# Editing a helical minibinder against an archaeal DNA-binding protein

The starting design is a 63-residue minibinder that lays two helices against a largely helical site on its target, an archaeal DNA-binding protein. All structures and binding outcomes here are computed, not measured.

Target sequence: MAPEDEGGEEAQDPRQRLYQQRMQQLQMEMKKKELLRRMLSDPAYERMMNVRLSNPELYEKVVQSLAYVAQSGKRMDKISDGQLYSLLGKMTEKRETSIEFRRK

Starting design: MSKKEEFKELKEAAVKDFLKLIEEYKKTMDEDDYEEFKEKIMDLLETMILILDIFEEKEDEDN

Computed backbone of the complex, before any changes:
Amino acid sequence: MAPEDEGGEEAQDPRQRLYQQRMQQLQMEMKKKELLRRMLSDPAYERMMNVRLSNPELYEKVVQSLAYVAQSGKRMDKISDGQLYSLLGKMTEKRETSIEFRRK
Amino acid sequence: MSKKEEFKELKEAAVKDFLKLIEEYKKTMDEDDYEEFKEKIMDLLETMILILDIFEEKEDEDN
């Protein structure tokens, strides 16, 4: 893992830059999946993997919100698939209302 | 203190943390960027509250 202080300012070799970007993306995805595995039941995790493909923005919101909650240090039971489905429904319903209001 | 009360306190702390973050970033952004940032942060806060409501509801069910 590259040191965080030595952020490369020189991208002279395109292969090195591409490799570093791939490594960073892989590390980010591993951390997100580990978080989801910890906080979601197995069927809820699979639903989030489908959401990642169909609605990446929604996926990122859920991941970021779960990360903040997990940082609290409190022990939490896993979220069931039904609870996740309800959460996602509430998140999408709110967005549709905002779009309609903006239209007039 | 019960776990239910702990989740309520976490919701209040999240609100305070996010409002503080919004105020701190106001001075580093122009108005258009700030309004977009604020809207996204508030959306995340609401999502976090919904998640915490799930955990709070589970504590009631266990009893």

The binder's first helix runs past the target's Tyr68, Ser72, Lys74 and Met76. Its second helix rests mostly nonpolar side chains on a surface that includes the target's Ser65, Val69, Leu87 and Met91, while its Asp43 and Glu46 pair with target lysines. Each candidate is made from the baseline, the best design so far, and compared with it.

## Leu44→Ala

What happens if this second-helix leucine shrinks to alanine? Computed binding goes down. Leu44 lies against the target's Lys61 and Gln64, which a lone methyl group probably cannot cover as well. The candidate has no reliable pose in which to check.

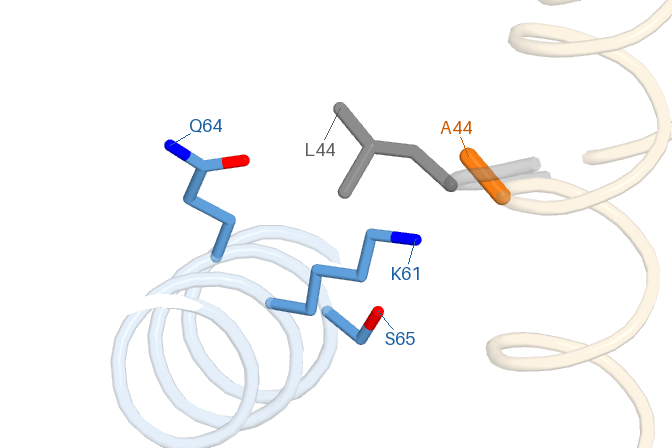
Leu44→Ala beside target Lys61, Gln64 and Ser65, with the old side chain gray, the new one orange and target residues blue. Only one of the repeated predictions is pictured each time, with dashes for its possible hydrogen bonds; some don't hold up in repeat predictions, and the text doesn't count them.

## Glu6→Lys + Ile54→Met

How does a charge reversal fare alongside a more flexible nonpolar residue? The pair scores below the baseline. Glu6 forms a salt bridge with the target's Lys74, and Ile54 touches its Gln83. Repulsion between lysines is plausible, but the pose is uncertain and neither edit is isolated.

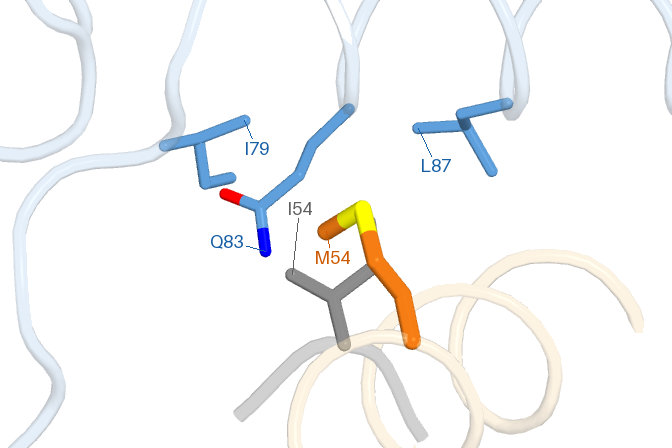
Ile54→Met with target Ile79, Gln83 and Leu87.

## Leu50→Phe

Is there room for a ring at position 50? Predicted binding falls. Leucine fits against the target's Leu87 and Lys90, and a rigid ring may suit that space less well, though no dependable pose emerges.

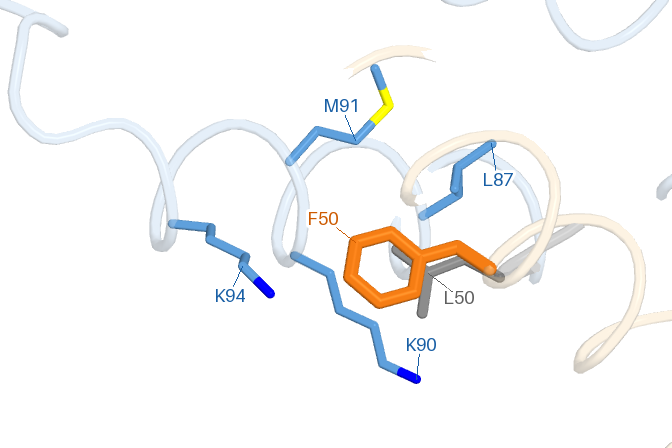
Leu50→Phe with target Leu87, Lys90, Met91 and Lys94.

## Thr47→Tyr

What about tyrosine one turn earlier? It too scores below the baseline. Thr47 sits between the target's Ser65 and Met91. Tyrosine may be too bulky there, but the candidate's placement is too uncertain to tell.

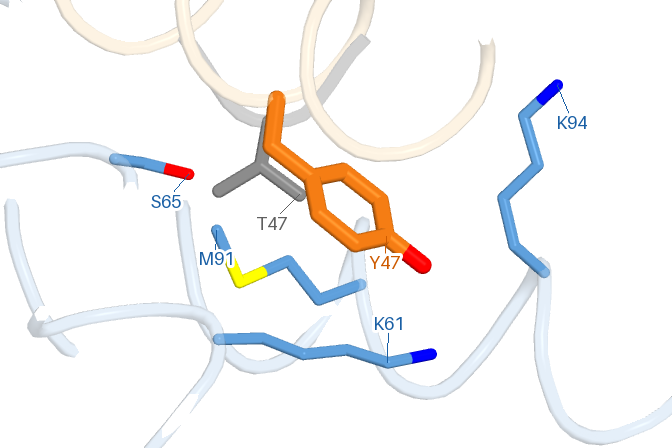
Thr47→Tyr with target Lys61, Ser65, Met91 and Lys94.

## Asp17→Ala + Ile54→Glu

What follows from removing one acid and adding another? Computed binding drops sharply, and no trustworthy pose is found. Alanine cannot keep Asp17's hydrogen bond to the target's Tyr68, and glutamate puts a charge where Ile54 meets the target's Gln83. Either could be costly.

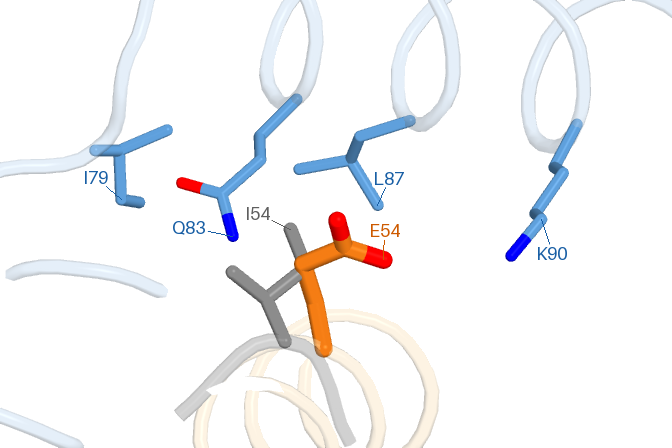
Ile54→Glu with target Ile79, Gln83, Leu87 and Lys90.

## Lys40→Phe + Phe55→Leu

Does it matter where the second helix carries a phenylalanine? The candidate scores about level, so the starting design remains the baseline. Neither residue at position 40 holds a steady contact. Phe55 reaches the target's Met39, Met76 and Ile79, whereas leucine keeps only Met76. The contacts do not explain why this costs so little.

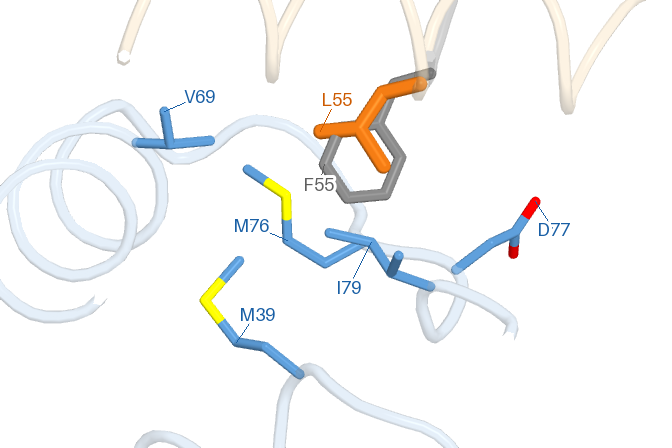
Phe55→Leu with target Met39, Val69, Met76, Asp77 and Ile79.

## Thr47→Ile + Lys58→Gln

How do isoleucine at 47 and a neutral residue at 58 fare? Computed binding goes up, and both edits enter the baseline. Ile47 keeps threonine's contacts with the target's Ser65 and Met91 and adds Lys61, Val62 and Leu87. Gln58 loses lysine's hydrogen bond to the backbone of target Lys78 and only grazes that area. Isoleucine is branched like threonine but wholly nonpolar, so better filling of a greasy hollow is a likely explanation, though the edits are not separated.

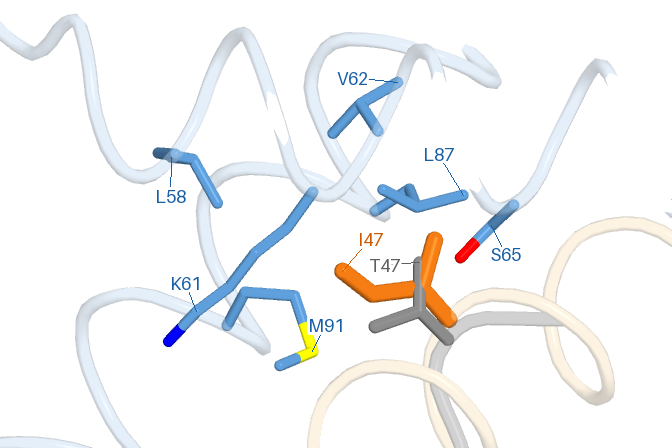
Thr47→Ile with target Leu58, Lys61, Val62, Ser65, Leu87 and Met91.

## Lys40→Tyr + Met48→Ile

What do a polar ring at 40 and a branched residue at 48 bring? The candidate scores above the baseline and replaces it. Lys40 hardly reaches the target's Lys61, while Tyr40 lies against it and hydrogen-bonds to target Gln64. Ile48 meets the target's Ser65 and Tyr68, as methionine does. The new contacts point toward tyrosine, but the less flexible isoleucine may also contribute.

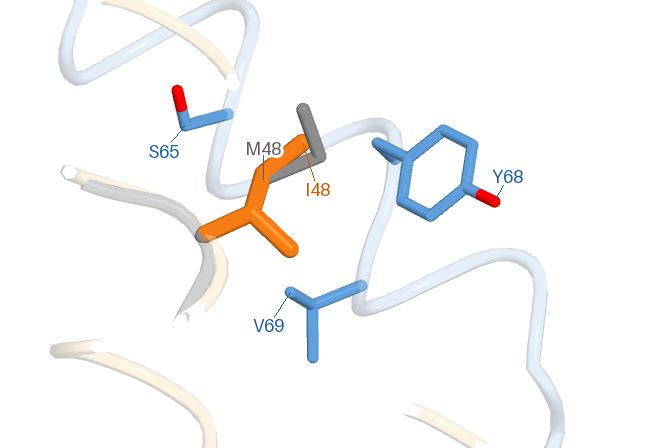
Met48→Ile with target Ser65, Tyr68 and Val69.

## Ala14→Tyr + Leu44→Ser

Suppose one side chain grows while another shrinks: what then? Predicted binding falls steeply. Tyr14 keeps alanine's contact with the target's Tyr68 and adds a hydrogen bond to its backbone, but the binder's Asp17 loses its own bond to that residue. Ser44 trades leucine's packing on target Lys61 for a hydrogen bond. The new polar bonds seem not to repay what is lost, whichever edit is responsible.

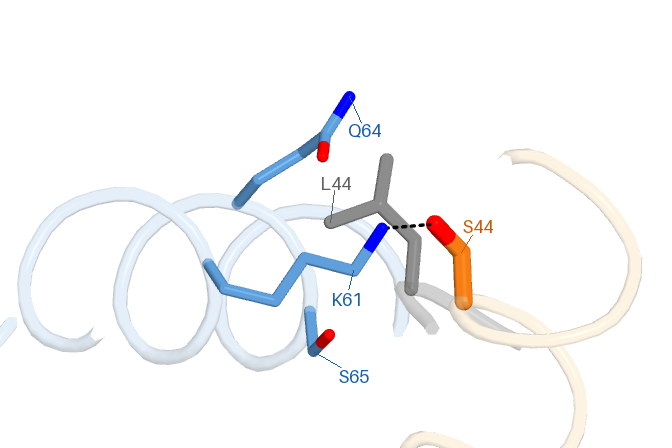
Leu44→Ser with target Lys61, Gln64 and Ser65.

## Leu44→Ile

And if position 44 keeps its size but changes shape? Computed binding holds steady, and leucine stays. Isoleucine preserves the packing on the target's Lys61 and the backbone hydrogen bond to its Ser65, adding contact with Gln64 and Ser65. Nonpolar bulk appears to matter more here than branching.

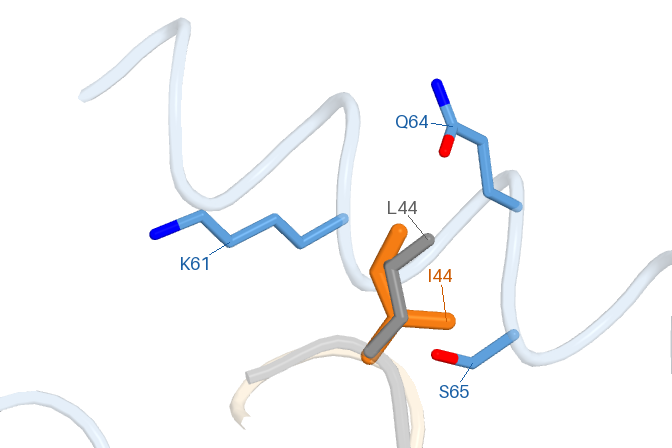
Leu44→Ile with target Lys61, Gln64 and Ser65.

## Met1→Asn

Does the binder's first residue matter? The candidate scores much the same and is set aside. Neither side chain on this loop end makes lasting contact with the target.

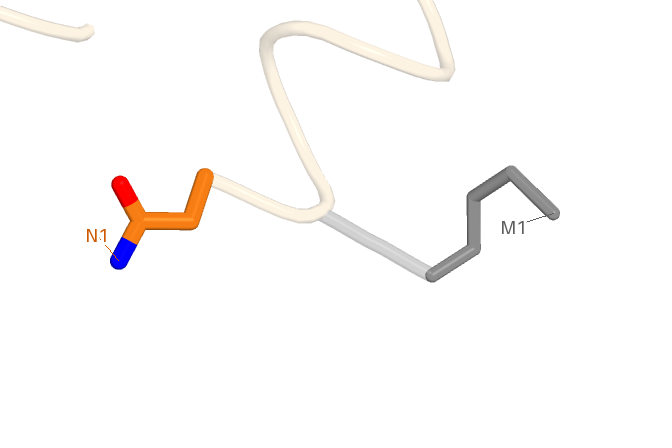
Met1→Asn, with the old binder laid onto the new pose and no target residue close enough to draw.

## Ala13→Ile

What does a larger side chain do midway along the first helix? Computed binding rises, and Ile13 is carried forward. Like alanine, it only brushes the target's Tyr68. Elsewhere, the binder's Glu6 gains packing on target Lys74, and its Gln58 loses contact with target Asp77. These shifts offer no clear explanation.

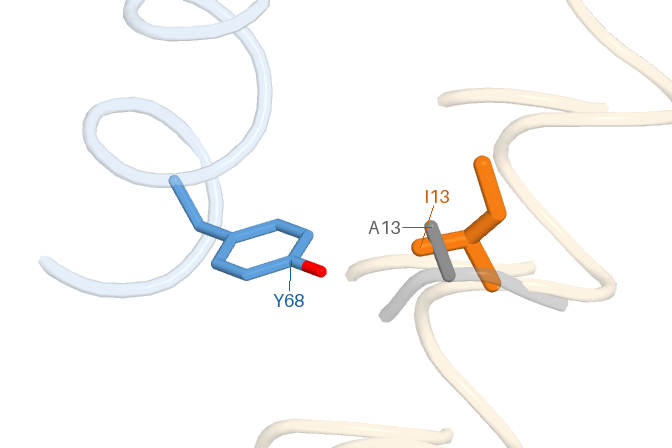
Ala13→Ile with target Tyr68.

## Tyr40→Trp

What does a bigger ring do at 40? Predicted binding is essentially unchanged, so tyrosine remains. Tryptophan likewise lies on the target's Lys61 and hydrogen-bonds to its Gln64, and additionally touches Glu60. Both rings offer a flat face and a hydrogen-bond donor, which may be all this spot can use.

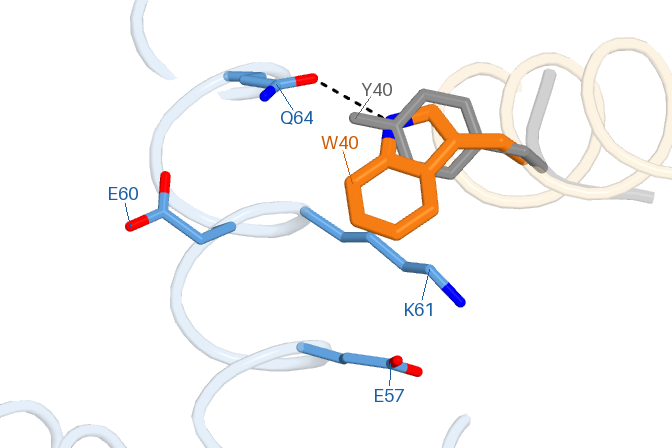
Tyr40→Trp with target Glu57, Glu60, Lys61 and Gln64.

## Ile48→Phe

How does a ring fare at 48? It scores far below the baseline. Phenylalanine keeps the target's Tyr68 but exchanges Ser65 for Val69. The binder's Glu6, Phe7 and Leu10 lose their packing on target Lys74, Met76 and Ser72, suggesting that the ring pries the first helix away.

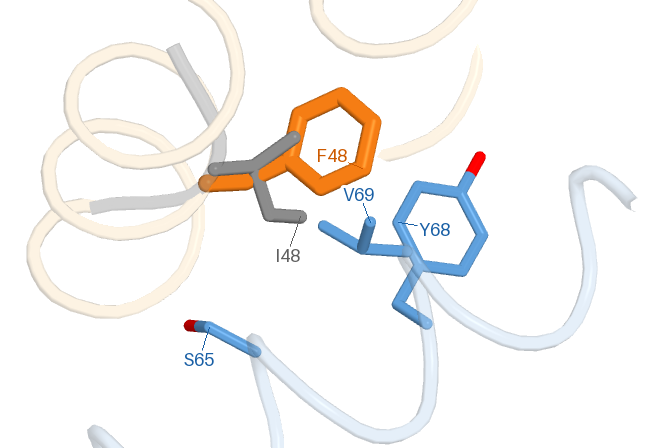
Ile48→Phe with target Ser65, Tyr68 and Val69.

## Tyr34→Phe

What if Tyr34, on the second helix, loses its hydroxyl? Computed binding hardly moves, and the baseline stands. Neither ring steadily touches the target.

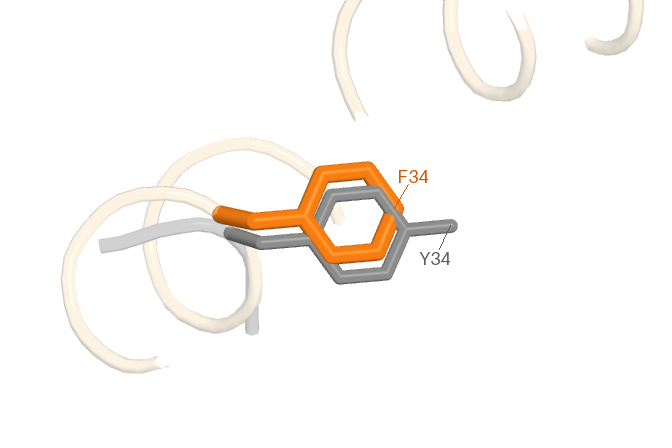
Tyr34→Phe, with no target residue near enough to draw.

## Ile48→Tyr

Does a ring at 48 behave differently with a hydroxyl? Computed binding goes down. Tyrosine also leaves the target's Ser65 for Val69, and the binder's Phe7, Leu10 and Ala14 all lose contacts. Both aromatics thus disturb the first helix, which suggests that the problem is bulk.

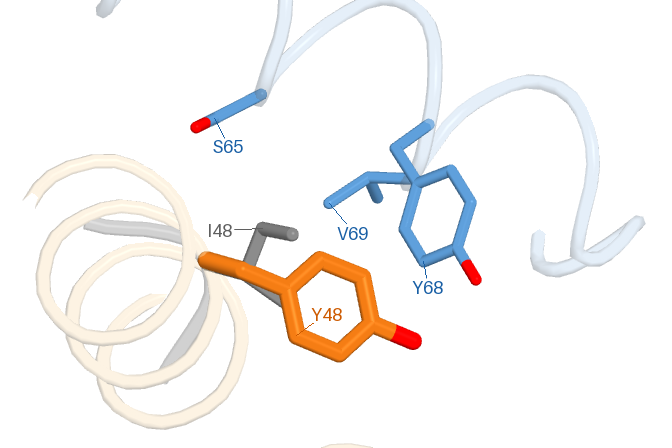
Ile48→Tyr with target Ser65, Tyr68 and Val69.

## Leu44→Ile, with Ile13 present

Does this edit act differently on the current baseline? Again it scores about even, and leucine is kept. Isoleucine retains the contact with target Lys61 and the backbone bond to Ser65, and picks up Gln64.

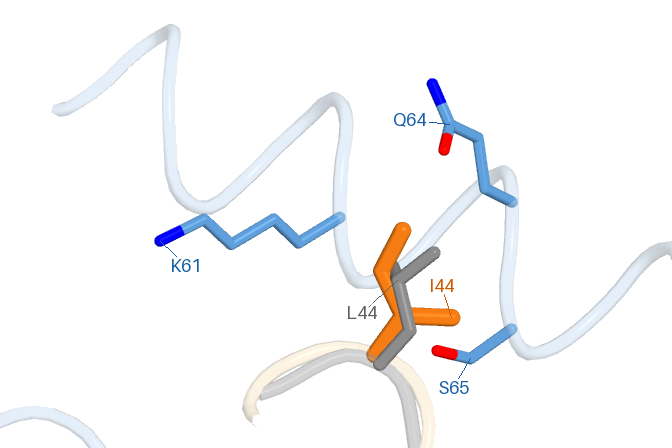
Leu44→Ile with target Lys61, Gln64 and Ser65.

## Asp62→Lys

What comes of reversing a charge near the binder's C-terminus? The candidate scores above the baseline and takes its place. Asp62 sits near the target's Asp77, like charge against like, whereas Lys62 forms a salt bridge with it. Turning repulsion into attraction probably explains the gain, even though the binder's Glu59 now lies close to Asp77. The binder's Gln58 also gains a hydrogen bond to target Gln83.

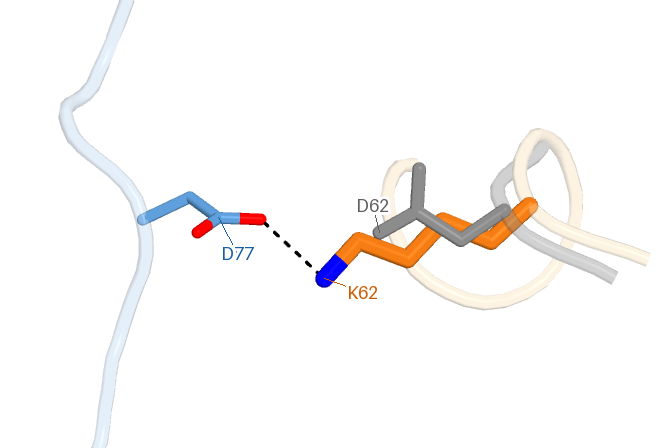
Asp62→Lys with target Asp77.

## Glu6→Gly

What if position 6 has no side chain? Predicted binding declines, so Glu6 stays. Glycine gives up the salt bridge and packing with the target's Lys74, and the binder's Lys3 loses a hydrogen bond to the backbone of target Arg75. Glycine may also loosen the helix. The earlier candidate with lysine here lacked this acid too, consistent with the charge pair mattering.

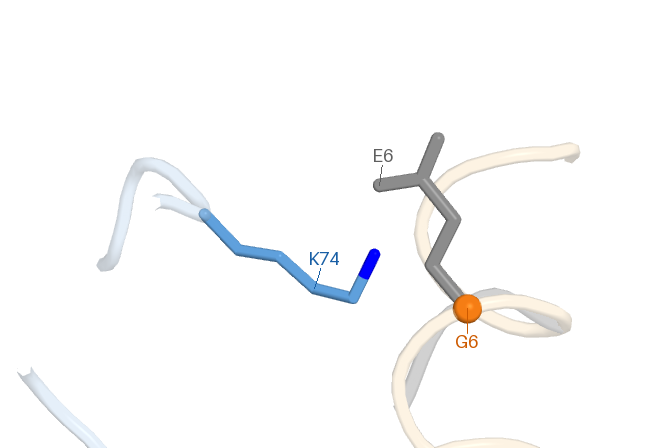
Glu6→Gly with target Lys74.

## What this target wants

The best design carries Ala13→Ile + Lys40→Tyr + Thr47→Ile + Met48→Ile + Lys58→Gln + Asp62→Lys. Its computed binding is far above that of the starting design, and its interface is predicted with confidence.

Final design: MSKKEEFKELKEIAVKDFLKLIEEYKKTMDEDDYEEFKEYIMDLLEIIILILDIFEEQEDEKN

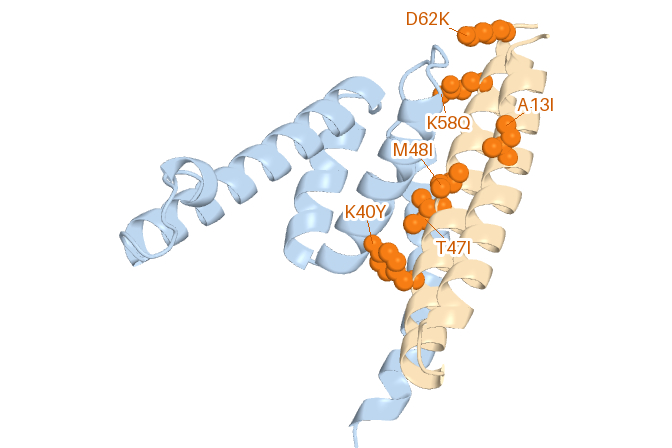
The whole final complex, with the target pale blue, the binder pale orange and side chains that differ from the start as orange spheres.

The predictions favor a core of medium-sized nonpolar side chains on the binder's second helix: leucine or isoleucine at 44, isoleucine at 47 and 48, and leucine at 50. Ile51, Leu52, Ile54 and Phe55 extend that surface toward the target's Val69, Met76 and Ile79. On the first helix, Ala14, Asp17 and Phe18 meet the target's Tyr68, and isoleucine is preferred at 13 for reasons that remain unclear.

Around the edge, the predictions favor complementary polar groups: an acid at 6 for the target's Lys74, lysine at 62 for its Asp77, and a hydrogen-bonding ring at 40 for its Lys61 and Gln64. The binder's acids at 43 and 46 also pair with target lysines, though they were never varied.

They disfavor the aromatic rings tried at 47, 48 and 50, a small residue at 44, and like charges facing each other across the interface.